Interviewer: An aspartate in a loop of the target, a small ubiquitin-related modifier from Chlamydomonadales, meets both an arginine and a serine of this nanobody, numbered sequentially along its chain.

The target is: MADVKAEAKAEVINITIKTSDGEVAFKIKKSTKMSKVFAAYAQKKGVPEGHYRFVLDGARIGNDVTAAEIGLEDGDSIDAYVEQLGG

The starting nanobody is: QVQLVESGGGVVQAGGSLRLSCAASGSDFRLIVGAWYRQAPGNVRRLVAAIRISGESANYEDSVRGRFTISRDNAENTVSLQMNSLKPEDTAIYYCNVLAVPIPTGPTRWSWGQGTQVTVSS

Modelled complex:
């Protein structure tokens, strides 16, 4: 008797991160922390973590949220901007 | 800073419905994301539903999909959760969580409600 279905698979979505240089696609679970995605983006661009700020719907989004928590859906994009360096 | 007032919790029989409401107030701000989380006894707090305020995009935990509907009222700065076909396993403290940007400018900030109890009796 199967009294509990196995944990539901985390929904997987395709998103893009866009800069003036172009865009990079990511396939992520909705349970993925955005810090992981942003770190992967920085690594692909060959820059340190913290080099970019990331913006969804005109608001800078932080690192400690999941894709689901900020309402990302398949096909969504996030804008990346170089952080202003003060020195 | 954003103040959140949650309402609509309570005790309901299985199969029943409740509507949770979360009204945001304070200094001038723009909401970006509204969300409801829940925490059952002995469990971690988990996302139930989230909605982007600029659009109709919503995300749901699998166990509530089709039964719960998250919505927003931009004029009232309110995020609501309509909970239908309630089950005993929906029993939890429900927390409102919003992402807001101060107007005209300021740091984006998550704010949490105090929590409201929902109890579903069989």
């Amino acid at each position: 008797m199967a009294d509990v279905k196995a944990e539901a698979k985390a929904e997987v979505i395709n998103i893009t991160i866009k800069t003036s240089d172009g865009e990079v696609a990511f396939k992520i679970k909705k349970s993925t922390k955005m810090s992981k995605v942003f770190a992967a983006y920085a690594q692909k661009k060959g820059v340190p973590e913290g080099h970019y700020r990331f913006v969804l719907d005109g608001a800078r989004i932080g690192n400690d949220v999941t894709a689901a928590e900020i309402g990302l859906e398949d096909g969504d994009s996030i804008d990346a901007y170089v952080e202003q360096l003060g020195g | 800073q954003v103040q959140l007032v949650e309402s609509g919790g309570g005790v309901v029989q299985a199969g029943g419905s409740l509507r949770l409401s979360c009204a945001a107030s304070g200094s001038d701000f723009r909401l970006i994301v509204g969300a409801w989380y829940r925490q059952a006894p002995g469990n971690v707090r988990r996302l139930v539903a989230a909605i982007r305020i600029s659009g109709e995009s919503a995300n749901y935990e699998d166990s509530v999909r089709g039964r719960f509907t998250i919505s927003r009222d931009n004029a009232e700065n309110t995020v609501s959760l309509q909970m239908n076909s309630l089950k005993p396993e929906d029993t939890a403290i429900y927390y409102c969580n919003v992402l807001a940007v101060p107007i005209p400018t300021g740091p984006t900030r998550w704010s949490w409600g105090q929590g409201t109890q929902v109890t579903v009796s069989s």

What holds them together?

Designer: Every structure and outcome here is computed, not measured. That aspartate is target D57, which joins target D76 in salt bridges to binder R52. Nearby, binder Y37, L47 and W110 lie against a target helix and its adjoining loop.

Interviewer: Does R30→K with S54→D increase binding, decrease it or leave it unchanged?

Designer: Predicted binding decreases. Binder R30 grazes target D57 and G58, and binder S54 hydrogen-bonds to D57. The new aspartate might repel D57, but the variant's pose is uncertain and neither swap is isolated.

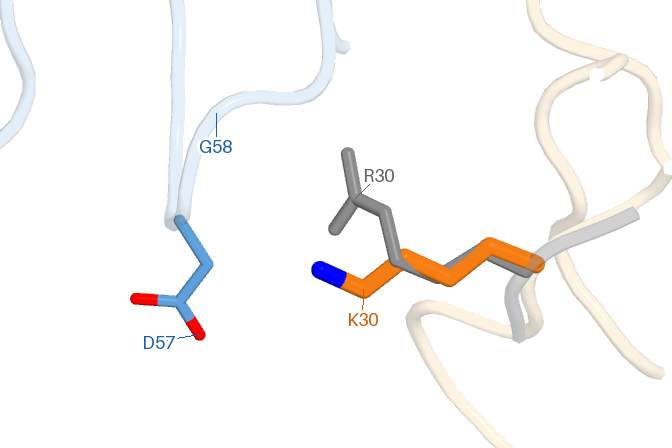
R30→K near target D57 and G58, overlaid on the earlier pose, with the old side chain gray, the new orange and target residues blue. In every panel, a dashed line is a polar contact in that particular model; the description keeps to bonds found in a majority of the models.

Interviewer: Would you expect N59→V with T108→W to destabilise the complex?

Designer: Yes, that is the prediction, with no reliable pose. Binder N59 hydrogen-bonds to target K30 and the backbone of G71 and L72, which valine's side chain cannot do. Tryptophan might also crowd the spot where binder T108 bonds to target R60's backbone.

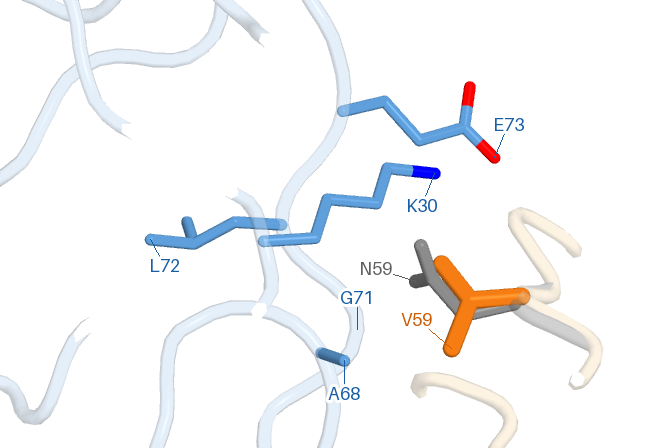
N59→V overlaid on the earlier pose, near target K30, G71 and L72.

Interviewer: What do S57→G and N59→L do to affinity?

Designer: They lower it in the model, leaving the pose unresolved. Glycine removes the side chain resting on target E73, and leucine lacks asparagine's polar amide. Either could matter.

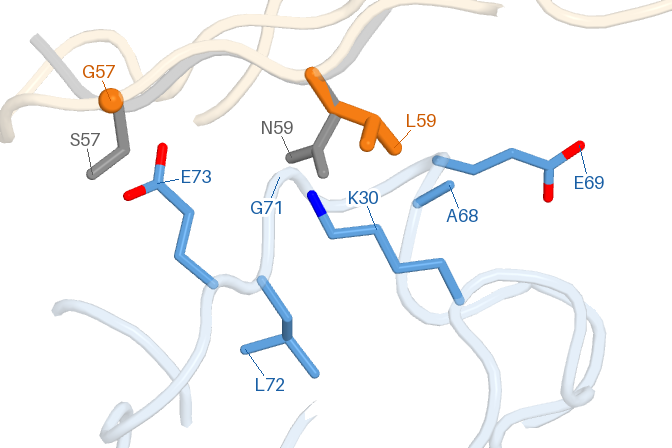
S57→G and N59→L overlaid on the earlier pose, near target K30 and E73.

Interviewer: How does V33→I with A50→I look?

Designer: Poor; predicted binding deteriorates. Binder V33 sits against target I70, and binder A50 against target E69. Larger side chains may not fit beside this helix, though no dependable pose confirms that.

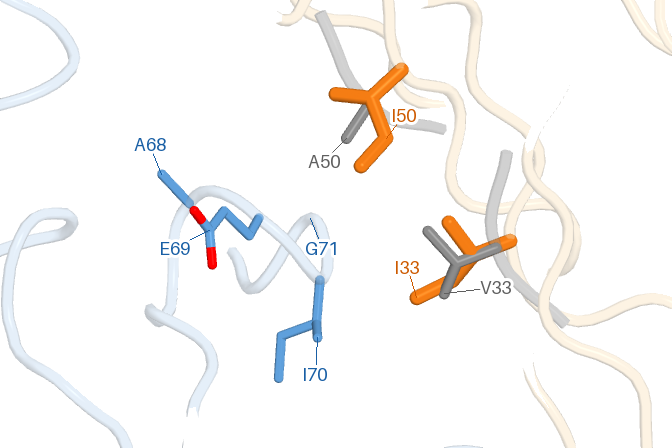
V33→I and A50→I beside target E69 and I70.

Interviewer: How would you classify I32→Y?

Designer: As a decrease in computed binding. Binder I32, in CDR1, leans on target A59. Tyrosine's placement is uncertain, but its ring may be too bulky there.

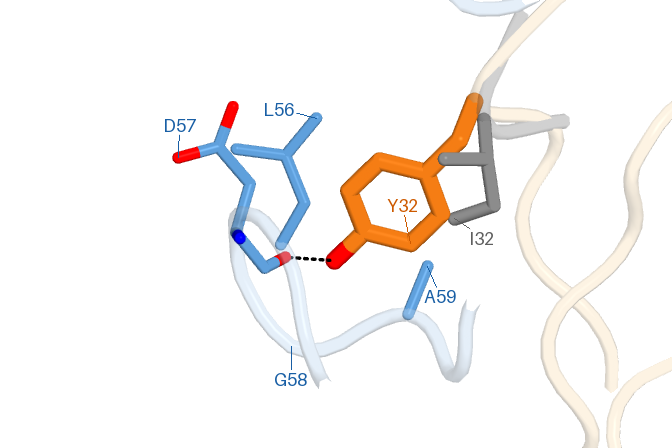
I32→Y beside target L56, D57, G58 and A59.

Interviewer: Would S54→G destabilise the complex?

Designer: No, predicted stability stays about the same, although the pose is doubtful. Glycine lacks the hydroxyl that bonds to target D57, suggesting that bond is dispensable. The parent sequence stays.

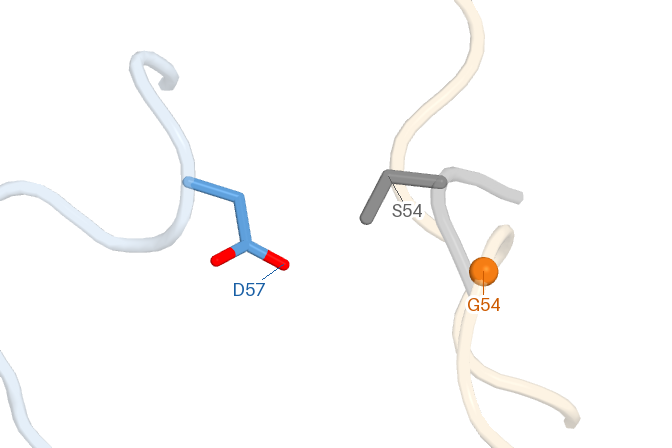
S54→G beside target D57.

Interviewer: What does N59→A do to affinity?

Designer: It is predicted to lower it. There is no trustworthy pose, but this swap stands alone, so losing the amide's bonds and close fit around target K30, G71 and L72 is a plausible cause.

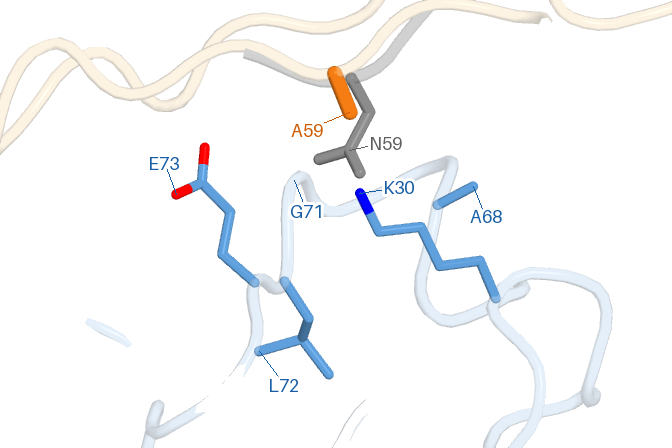
N59→A overlaid on the earlier pose, near target K30, G71 and L72.

Interviewer: How does R30→L look?

Designer: Unfavorable, with weaker modelled binding and an unsettled pose. The arginine only brushes target D57 and G58, yet its charge may suit that acidic neighborhood better than a hydrocarbon does.

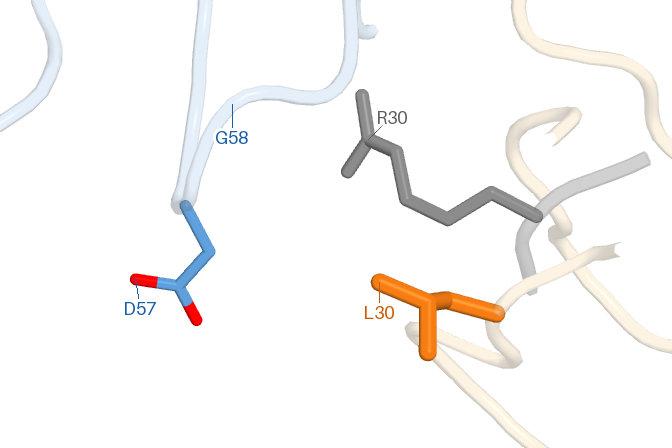
R30→L near target D57 and G58.

Interviewer: Does G55→K increase binding, decrease it or neither?

Designer: Predicted binding increases, so this becomes the parent sequence. Neither residue at this CDR2 position holds a steady target contact, and binder N59 loses its packing against target A68. Longer-range attraction to the acidic surface is one possible explanation.

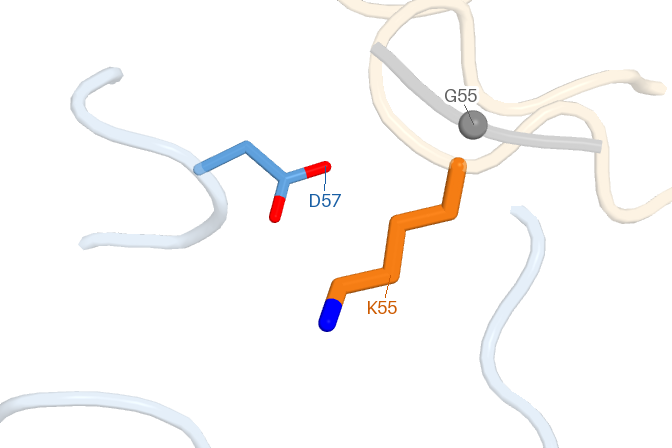
G55→K near target D57.

Interviewer: Would you expect S57→N to destabilise the complex?

Designer: No, computed stability is much the same. Asparagine rests against target E73, which serine only skims in this parent sequence. The fuller contact brings no evident benefit, and serine stays.

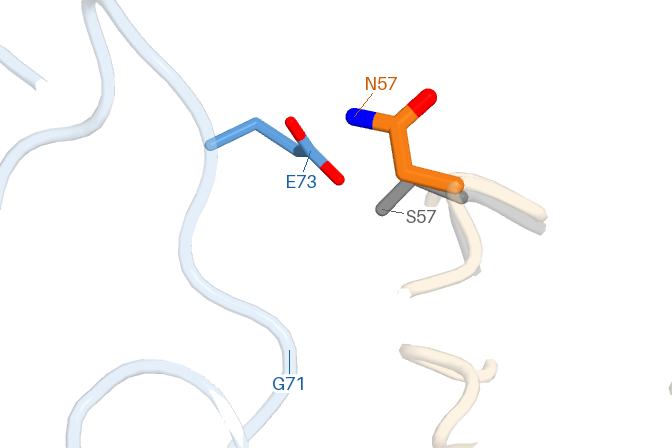
S57→N beside target G71 and E73.

Interviewer: What does T108→S do to affinity?

Designer: It raises predicted affinity and is carried forward. Threonine now has only glancing contact with target A59 and R60, whereas serine nestles against A59 and hydrogen-bonds to R60's backbone. Binder V101 also reaches target A59. Dropping a methyl group may let CDR3 settle closer.

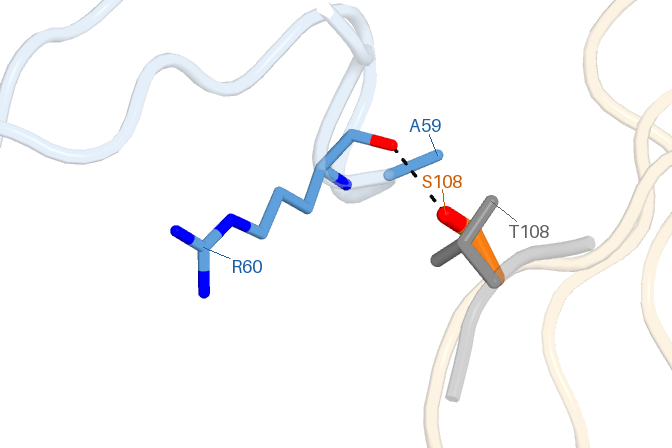
T108→S beside target A59 and R60.

Interviewer: How does I53→M look?

Designer: Promising: modelled binding improves, and methionine joins the parent sequence. Neither side chain steadily touches the target, so the contacts don't explain the gain.

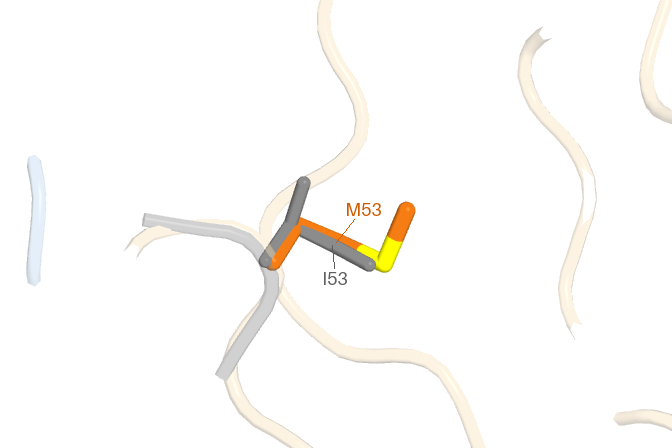
I53→M, with no target residue close enough to be drawn.

Interviewer: How would you classify S54→R?

Designer: Predicted binding is essentially unchanged, so serine stays. Arginine merely grazes target D57, where serine makes a hydrogen bond. Binder R30 loses a bond to target D57's backbone, and binder S57 loses one to target E73. Binder N59, perhaps compensating, gains packing on target G71 and a bond to A68's backbone.

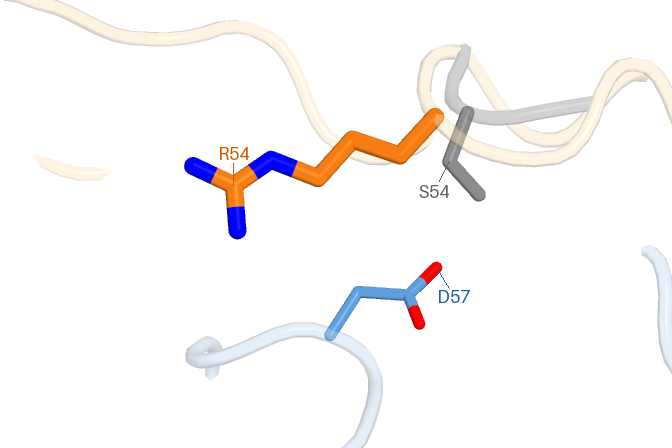
S54→R beside target D57.

Interviewer: Would L99→I destabilise the complex?

Designer: Yes, the prediction is a large loss of stability. Leucine, in CDR3, presses on target A59, while isoleucine leaves it and hardly reaches target I70. Binder I32 also loses contact with target D57. The two side chains are isomers, so branching next to the backbone probably spoils the fit.

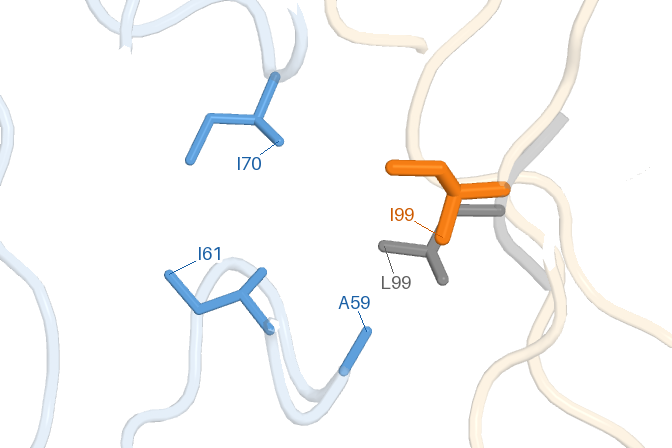
L99→I near target A59, I61 and I70.

Interviewer: What do I32→V and E56→T do to affinity?

Designer: Together they raise it in the model, and both are kept. Valine retains isoleucine's contact with target A59 but gives up target D57. Binder position 56 has no steady contact before or after, though removing a negative charge may help near an acidic site. The credit can't be divided.

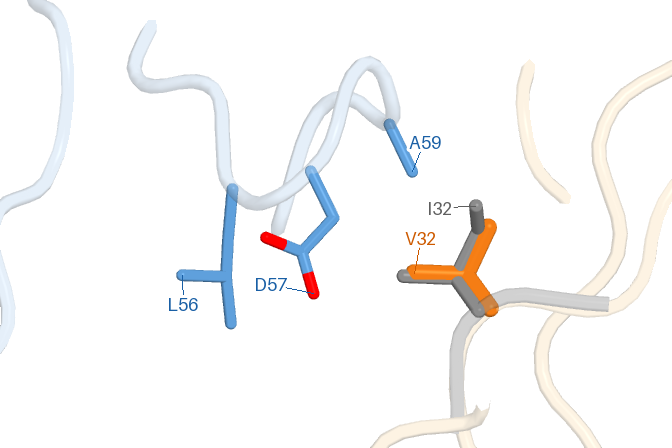
I32→V beside target L56, D57 and A59.

Interviewer: How does N59→D look?

Designer: Unremarkable, with predicted binding about level, so asparagine stays. Aspartate forms a salt bridge with target K30, and binder K55 gains one with target E73. However, asparagine's packing on target G71 and its backbone bonds to target A68 and L72 disappear, so gains and losses may cancel.

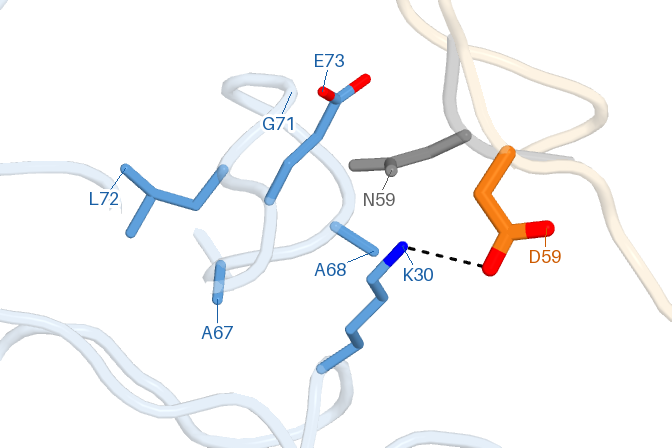
N59→D near target K30, A68, G71, L72 and E73.

Interviewer: Which design comes out best overall?

Designer: The one carrying I32→V, I53→M, G55→K, E56→T and T108→S. Its predicted binding is far better than the start's, and its modelled interface is confident.

Its sequence is: QVQLVESGGGVVQAGGSLRLSCAASGSDFRLVVGAWYRQAPGNVRRLVAAIRMSKTSANYEDSVRGRFTISRDNAENTVSLQMNSLKPEDTAIYYCNVLAVPIPTGPSRWSWGQGTQVTVSS

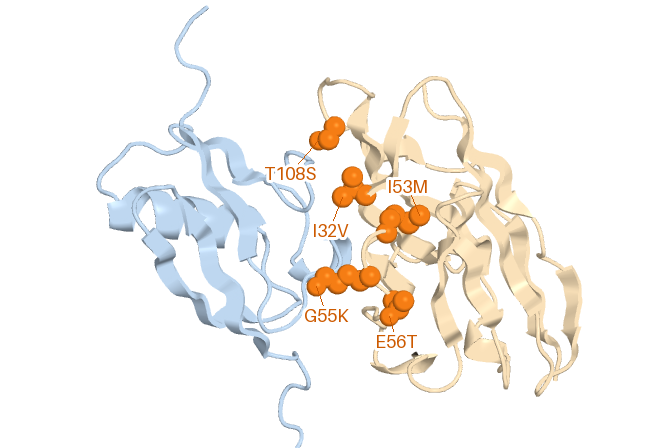
The final complex, with the target pale blue, the binder pale orange and side chains that differ from the start as orange spheres.

Interviewer: What does this target want from a binder?

Designer: The predictions favor positive charge facing the acidic loops. In the final model, binder R52 pairs with target D57 and D76, binder K55 also reaches D76, and binder R30 bonds to D57's backbone. Binder position 59 suits a compact polar residue, asparagine or aspartate, beside target K30, while positions 54 and 57 tolerate some variation.

Around target A59, they favor a close fit from binder V32, L99, V101 and S108. Binder V33 and W110 cover target I70, and binder Y37 and L47 meet target E69, although none of those four is varied alone.

They disfavor isoleucine at binder position 99 most strongly, along with tyrosine at 32, leucine at 30, nonpolar residues at 59, and enlarging 33 and 50 together.